The target is a response regulator receiver protein from Acidocella.

Target sequence: MAESRPLVLVHSDEEPVGQALRFALALEGVEVGLCASGSALLARRDLSLAVCLVLRHAPPQLDGCALAALVRQAGVAARVLLLAPSLSPQMQAQARAAGVWLVLETPVQGDVLVETIVACVPGRRDYVESLKEQTG

Starting nanobody, numbered sequentially along the chain: QVQLQESGGGLVQPGGSLRLSCAASGTDDVLILMGWYRQAPGKERELVASISFLGKTKYAESVEGRFTISRDNVKNTLYLQMNSLKPEDTAMYYCRDNILRSWGQGTQVTVSS

Predicted structure:
């Protein structure tokens, strides 16, 4: 783990947006796998290696909570970040029941998404704190 | 669910300094995007400063150069160093988790000669 870049899988159906995200996260030492659909994400051979999954929730067309539940059933340990239309108590309760780590309300600014994904990676809290003392 | 508690407010003379703290509890994870807001009597609550997980900051024009936001990600604590205070900085100051949209209870800052 110390030498390999952490893997994050992202459900993204807009190729330029996904590539911009991949580039930004590469600067933070994070490898990104882009998935065009929930099915594509579940079919990835490296799914169990991911430390974070970024899922979209846009009912009725995209049920990100159902996808999160399927990921949990598959025994995948990755933290799930859900991009959802609201932060209502009902949305947050539904997401938590599905095993979601954190909900972001769409539309999400790109820098907020990058920051949140990096924070999702285990061990980054301590690393970022030490950088703050150097640059601060 | 996160609980935020501000402290460090008080009465200070113009030109003086204060350091506000915001302790976060009730979360078992990382605070991502945090902010200080203020509200003077009869005014709307306004952003004073924000800081991201990676340390990127934004400041209201009225406080830039005088205020410094910082955070300790290990202690889950947010700080606001306020220098060169002016009477117009008098307000209730609030800590906010901008991801979870959670507010603290506020701490009063009064700048008066």
């Amino acid at each position: 783990m110390a030498e390999s870049r952490p893997l994050v899988l992202v459900h993204s159906d807009e190729e330029p947006v996904g590539q911009a995200l991949r580039f930004a996260l590469a600067l933070e030492g994070v490898e990104v796998g882009l998935c065009a659909s929930g099915s594509a994400l579940l079919a990835r051979r490296d799914l169990s290696l991911a430390v974070c999954l970024v899922l979209r929730h846009a009912p009725p067309q995209l049920d990100g909570c159902a996808l999160a539940a399927l990921v949990r059933q598959a025994g995948v340990a990755a933290r799930v970040l859900l991009l959802a239309p609201s932060l209502s108590p009902q949305m947050q309760a539904q997401a938590r029941a599905a095993g979601v780590w954190l909900v972001l309300e769409t539309p999400v600014q790109g820098d907020v998404l990058v920051e949140t994904i990096v924070a999702c990676v285990p061990g980054r809290r301590d690393y970022v704190e030490s950088l703050k003392e150097q640059t601060g | 669910q996160v609980q935020l508690q501000e402290s460090g407010g008080g009465l200070v003379q113009p030109g003086g300094s204060l350091r506000l703290s915001c302790a976060a509890s009730g979360t078992d994870d990382v605070l991502i995007l945090m902010g200080w807001y203020r509200q003077a009597p009869g005014k709307e609550r306004e952003l004073v400063a924000s800081i991201s997980f990676l340390g990127k900051t934004k400041y209201a024009e009225s406080v830039e150069g005088r205020f410094t936001i910082s955070r300790d990600n290990v202690k889950n604590t947010l700080y606001l160093q306020m220098n060169s205070l002016k009477p117009e900085d008098t307000a209730m100051y609030y800590c906010r988790d901008n991801i979870l949209r959670s507010w603290g209870q506020g701490t009063q800052v009064t700048v008066s000669s």

Every structure and outcome here is a computational prediction, not a laboratory measurement.

Q: Round 1 mutates the binder's CDR2 with L54->P and K56->R. How does it fare?

A: It ranks worse than the starting design, which remains the baseline. L54 lies against the target's E28, E115 and V128 and hydrogen-bonds to E115 through its backbone, while K56 only grazes E115. The variant has no reliable placement on the target. Proline lacks a backbone NH and restricts loop shape, which could disturb that bond, but the arginine may share the blame.

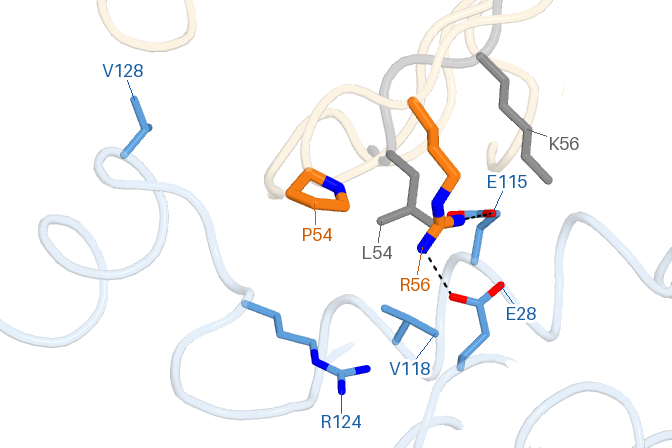
L54->P and K56->R near target E28, E115 and V128, with old side chains gray, new ones orange and target residues blue. Each close-up shows one of several predicted models, with close polar atoms joined by dashes; the discussion ignores those that don't recur across predictions.

Q: What does V30->L in CDR1 do in round 2?

A: The ranking is essentially unchanged, and the baseline stays. V30 rests against the target's R125, whereas the longer leucine finds no lasting contact. That suggests the contact with R125 contributes little.

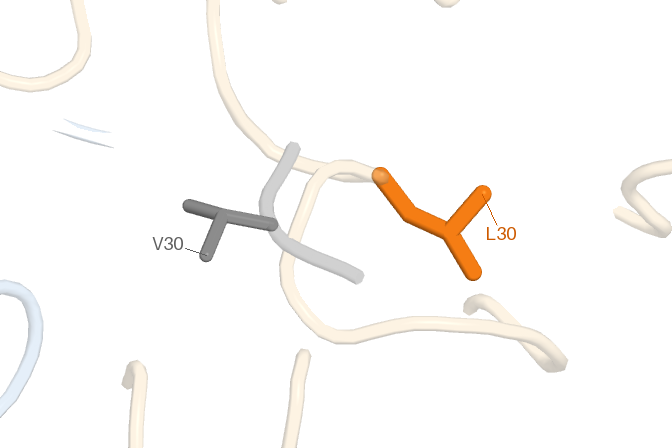
V30->L, with the old binder laid onto the new pose and no target residue close enough to draw.

Q: Round 3 pairs S52->R with F53->Q in CDR2. What is the result?

A: The pair is expected to reduce affinity and is dropped. S52 hydrogen-bonds to the target's E115, and F53 nestles among V118, A119, R124, R125 and V128, with its backbone also bonded to E115. After the mutations, the binding mode is uncertain. Arginine may be too long for the serine's place, or polar glutamine may be a poor cover for the greasy patch under the ring.

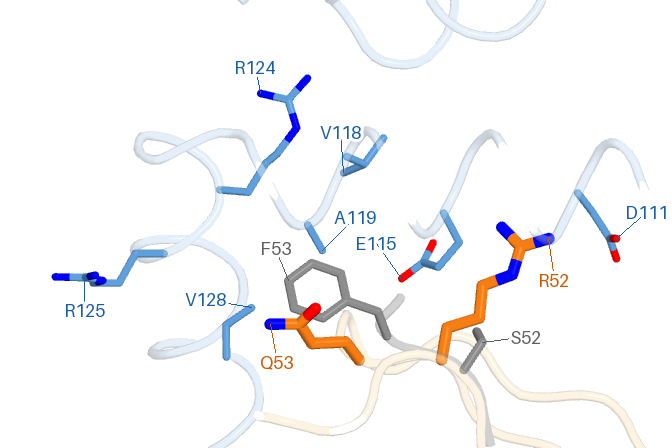
S52->R and F53->Q beside target E115, V118, A119 and V128.

Q: How do F53->Y and G55->Y, both in CDR2, perform in round 4?

A: This design ranks better and becomes the baseline. Y53 keeps the backbone bond to the target's E115 and the contacts with V118, A119 and V128, though not R124 or R125. Where glycine had no steady contact, Y55 lies along helical residues V128, E129 and K132 and hydrogen-bonds to E129.

Elsewhere, binder L54 reaches L131, V30 leaves R125, and framework N73 loses its backbone bond to E129. Binder D72 also no longer sits close to the like-charged E129. The added ring is a plausible source of the gain, but neither tyrosine is introduced alone.

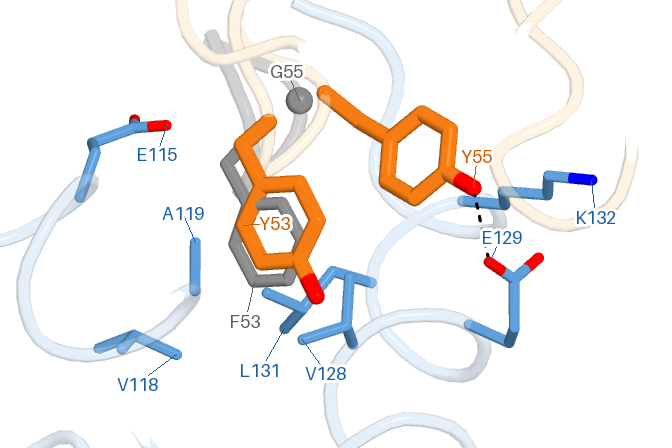
F53->Y and G55->Y with target E115, V118, A119, V128, E129 and K132.

Q: And Y53->M with Y55->Q, in round 5?

A: Predicted affinity falls sharply, so both tyrosines stay. The binder's rings cover the target from V118 and A119 across to K132, and without them no dependable pose emerges. Flexible methionine and glutamine probably cannot supply the same broad, flat surface, though their separate effects are unknown.

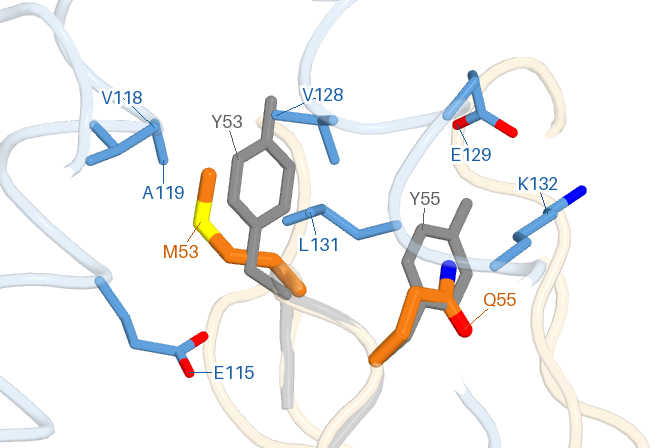
Y53->M and Y55->Q laid onto the earlier design's pose, near target V118, A119, V128 and E129.

Q: Round 6 tries Y55->P alone. What happens?

A: It ranks worse and is set aside. Proline removes the ring that meets the target's V128, E129 and K132, along with the hydrogen bond to E129, and the binder's position becomes unclear. Since the starting design manages with glycine here, proline's rigid backbone may add to the cost of the lost contacts.

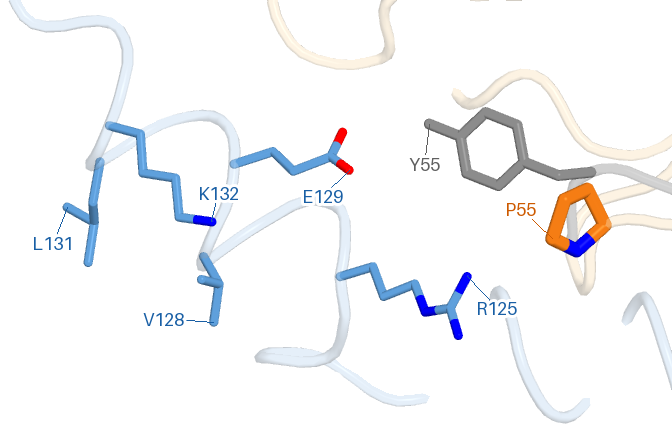
Y55->P next to target V128, E129 and K132.

Q: What comes of L54->F in CDR2 and R101->K in CDR3 in round 7?

A: Together they are expected to enhance affinity, and both enter the baseline. F54 retains leucine's backbone bond to the target's E115 and its contacts with E115, V128 and L131, while adding E28 and V118. Binder K101, like the arginine before it, leans on L87 and forms a salt bridge with E105. Fuller packing by the larger ring seems the likelier explanation, although this round cannot separate the two mutations.

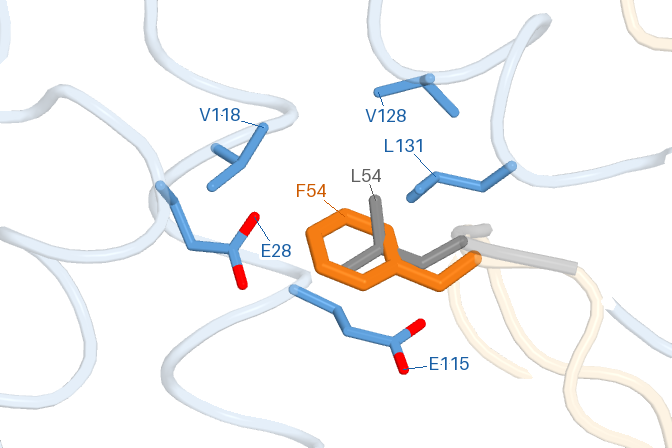
L54->F among target E28, E115, V118, V128 and L131.

Q: Where does K56->R in CDR2 leave the design in round 8?

A: It ranks far worse, and lysine is retained. In this baseline, binder K56 forms a salt bridge with the target's E115, but the arginine variant cannot be placed with confidence. The charge is the same, so the contacts do not explain the drop. The bulkier tip may fit poorly beside a glutamate that already engages binder residues 52 to 54.

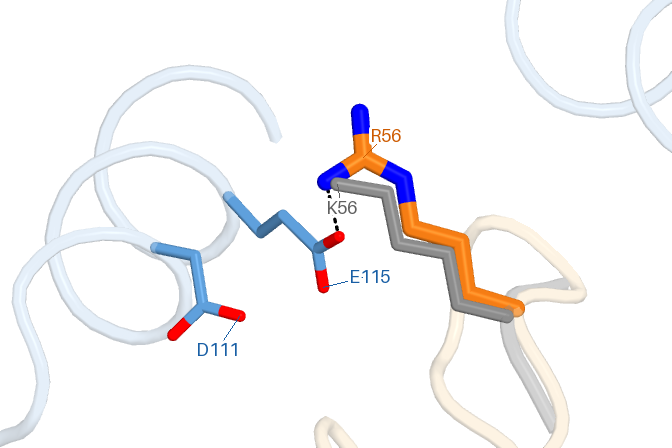
K56->R near target D111 and E115.

Q: Round 9 combines Y55->S in CDR2 with K101->I in CDR3. How does that compare?

A: A large loss of affinity is predicted, and neither is kept. Binder Y55, which now also makes a backbone hydrogen bond with the target's T135, gives way to a side chain too short to span V128, E129 and K132. Isoleucine cannot replace lysine's salt bridge to E105. Either loss could account for the lack of a settled pose.

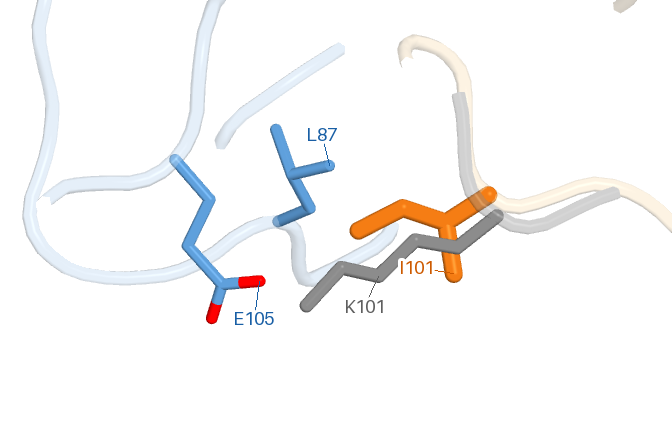
K101->I laid onto the earlier design's pose, beside target L87 and E105.

Q: What is the effect of S52->H and Y53->M in CDR2 in round 10?

A: The variant ranks far worse, leaving the baseline in place. S52 and the backbone of Y53 both hydrogen-bond to the target's E115, and the Y53 ring sits by A119 and V128. The mutated binder has no convincing pose. Histidine may crowd E115, or methionine may fill the ring's space poorly. As in round 5, methionine has a partner mutation and cannot be judged alone.

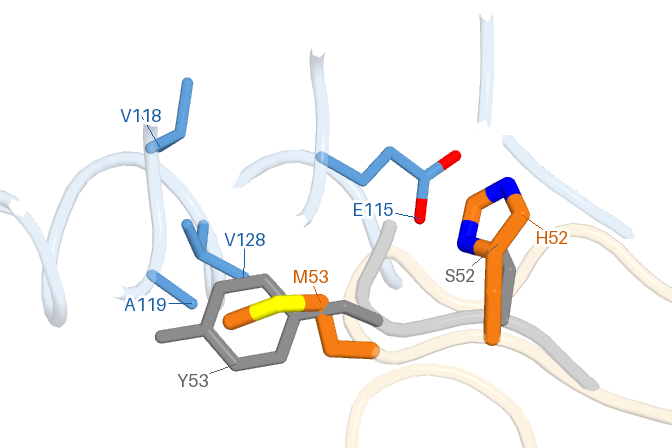
S52->H and Y53->M laid onto the earlier design's pose, with target E115, V118, A119 and V128.

Q: How does K101->L in CDR3 do by itself in round 11?

A: It is expected to reduce affinity greatly and is discarded. Binder K101 offers a hydrocarbon stem to the target's L87 and a positive tip to E105 on a strand. Leucine could supply only the greasy part, and the predicted arrangement becomes unreliable. This single mutation suggests that the salt bridge matters.

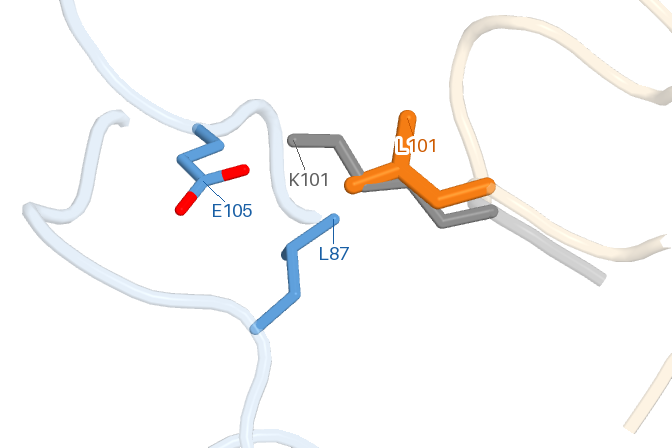
K101->L beside target L87 and E105.

Q: Round 12 brings L33->N in CDR1 and K101->R in CDR3. What follows?

A: The design ranks far worse, so the baseline holds. Binder L33 only brushes the target's V112, and arginine at 101 has already paired with E105 in earlier designs, yet this variant finds no clear pose. The contacts offer little explanation. L33 might support the binder's own loops, or arginine might suit this baseline less well.

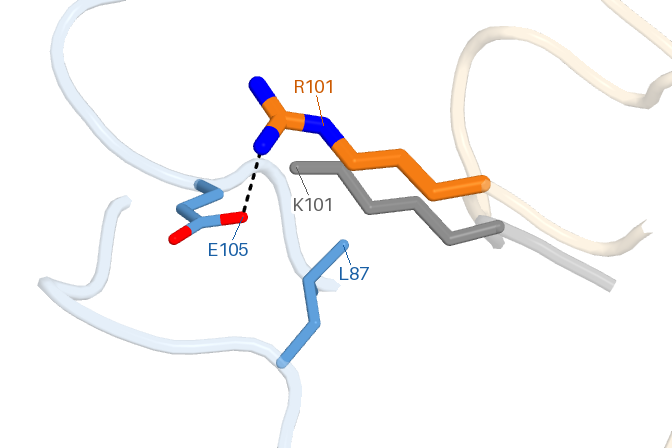
K101->R with target L87 and E105.

Q: What about I32->M in CDR1 and Y55->W in CDR2, in round 13?

A: Modelled affinity drops steeply, and both are left behind. Binder I32 rests on the target's T116, and Y55 packs along the helix while bonding to E129. How the replacements would sit is uncertain. Tryptophan is aromatic but bulkier and has no hydroxyl, while methionine trades a compact branched side chain for a flexible one. Either could spoil the fit.

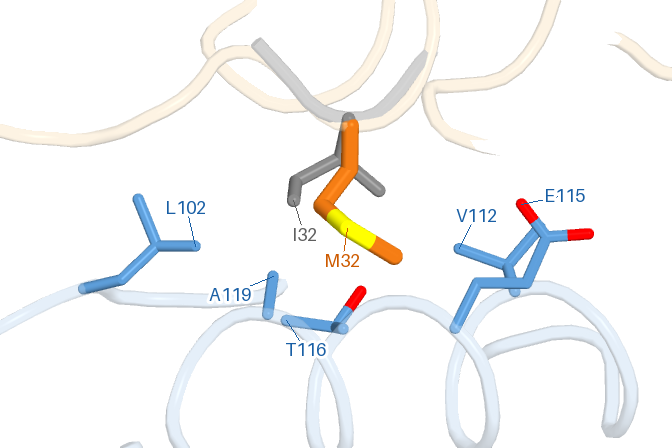
I32->M laid onto the earlier design's pose, near target V112, E115, T116 and A119.

Q: Round 14 tests V30->I in CDR1 with Y55->Q in CDR2. How does it rank?

A: It ranks far worse and is not adopted. Binder V30 has only glancing contact with the target's W101 and A119, while Y55 is well engaged with V128, E129, K132 and T135. No trustworthy pose remains. Because leucine at 30 was tolerated earlier, losing the tyrosine is the more likely cause, though that is an inference.

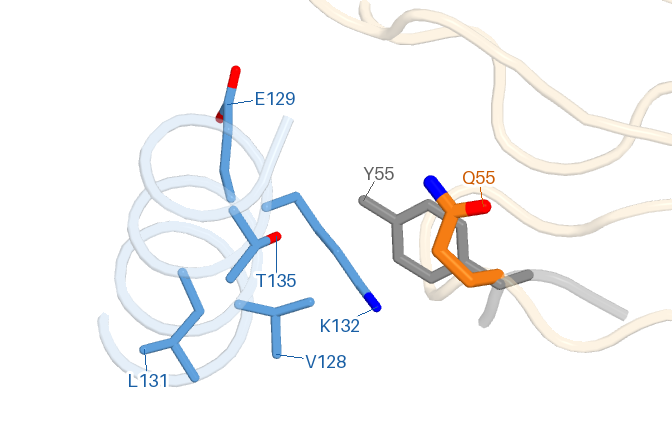
Y55->Q alongside target V128, E129, K132 and T135.

Q: What does L100->R in CDR3 change in round 15?

A: It ranks far better and becomes the baseline. Binder L100 only skims the target's L87, Q92 and L102, whereas R100 settles against L102 on a strand. Arginine's long stem can pack on a hydrophobic residue while its charged end stays in water, which may suit this spot. No new salt bridge appears, and the contacts only partly explain so large a gain.

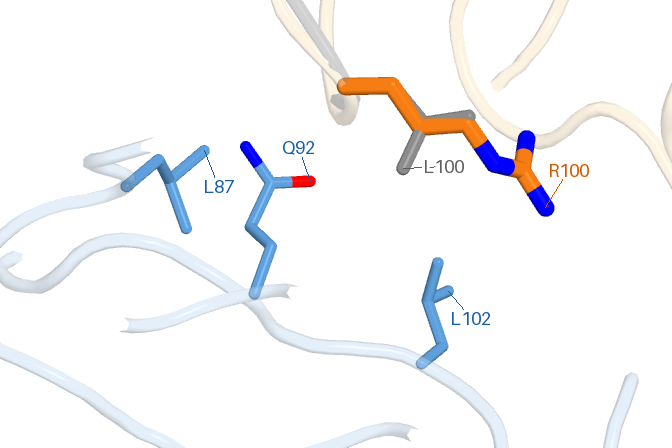
L100->R near target L87, Q92 and L102.

Q: How do Y53->N and F54->S in CDR2 turn out in round 16?

A: They are expected to weaken binding greatly, and the baseline is unchanged. The binder's two rings cover the target's E28, E115, V118, A119, V128 and L131. With small polar replacements, the complex is no longer well defined. Both could in principle keep the backbone bonds to E115, so lost hydrophobic packing is the likely problem.

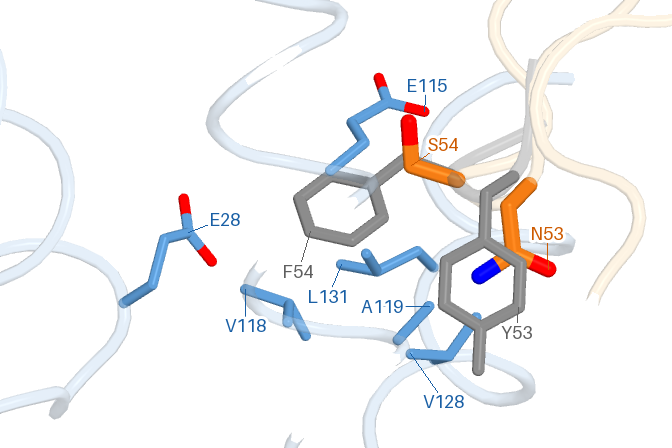
Y53->N and F54->S laid onto the earlier design's pose, among target E115, V118, A119, V128 and L131.

Q: Round 17 makes D29->F in CDR1. What is the outcome?

A: Predicted affinity improves, and F29 joins the baseline. Binder D29 touches and hydrogen-bonds to the target's W101, a loop residue that F29 hardly reaches. The new contacts arise elsewhere: binder D28 gains a salt bridge with R79 and a backbone hydrogen bond to W101, and Y53 packs against V118. The benefit therefore seems indirect, perhaps from a shift in CDR1.

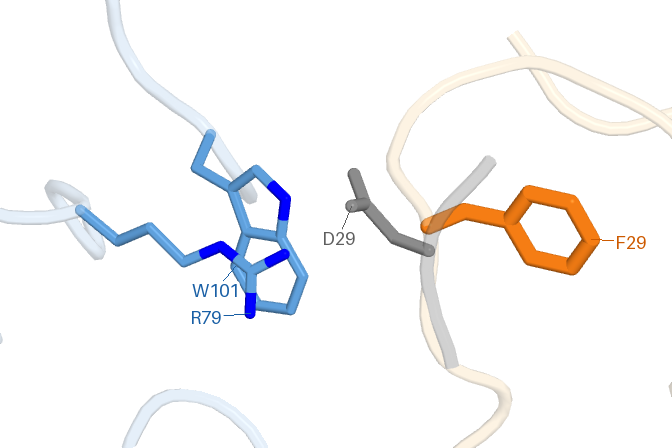
D29->F near target R79 and W101.

Q: What do F54->N in CDR2 and K101->W in CDR3 yield in round 18?

A: The pair ranks far worse and is not carried forward. Asparagine removes the binder's ring from the target's V118, V128 and L131, and tryptophan removes the charge facing E105. The prediction settles on no firm pose. Both losses echo earlier rounds, but their shares cannot be separated.

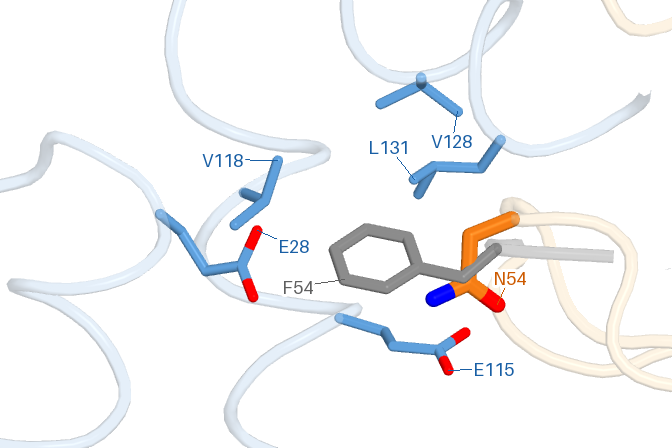
F54->N laid onto the earlier design's pose, with target E28, E115, V118, V128 and L131.

The best design is the baseline from round 17, carrying D29->F, F53->Y, L54->F, G55->Y, L100->R and R101->K. It ranks far better than the start, and its interface is predicted with confidence.

Final sequence: QVQLQESGGGLVQPGGSLRLSCAASGTDFVLILMGWYRQAPGKERELVASISYFYKTKYAESVEGRFTISRDNVKNTLYLQMNSLKPEDTAMYYCRDNIRKSWGQGTQVTVSS

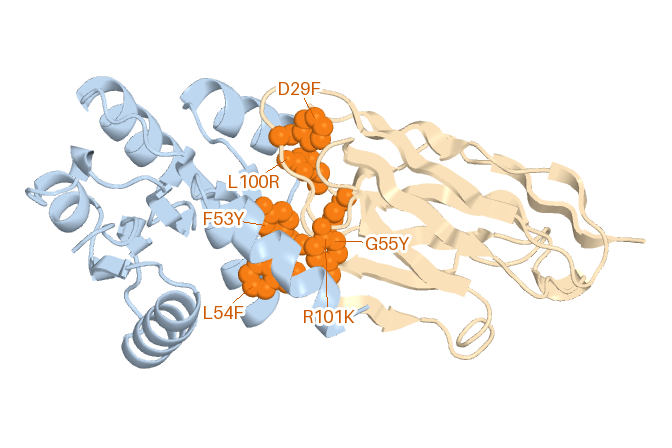
The whole final complex, with the target pale blue, the binder pale orange and side chains that differ from the start as orange spheres.

Q: What does this target want from a binder?

A: The predictions favor aromatic CDR2 residues against the target's helices: Y53 and F54 over the hydrophobic surface of V118, A119, V128 and L131, and Y55 where it can both pack and hydrogen-bond to E129. Target E115 is a polar anchor, best served among these designs by a small S52, the backbone at 53 and 54, and lysine at 56.

In CDR3, they favor I99 and R100 against the target's L102, with I99 also reaching L104, and a positive side chain at 101 that spans L87 and E105. In CDR1, the favored design has F29, with D28 pairing with target R79 and I32 resting on T116.

The modelled outcomes argue most directly against proline at binder position 55, arginine at 56 and leucine at 101. Enlarging S52, replacing the CDR2 rings with polar or flexible side chains, and putting tryptophan at 55 also look unfavorable, though that evidence comes only from paired mutations.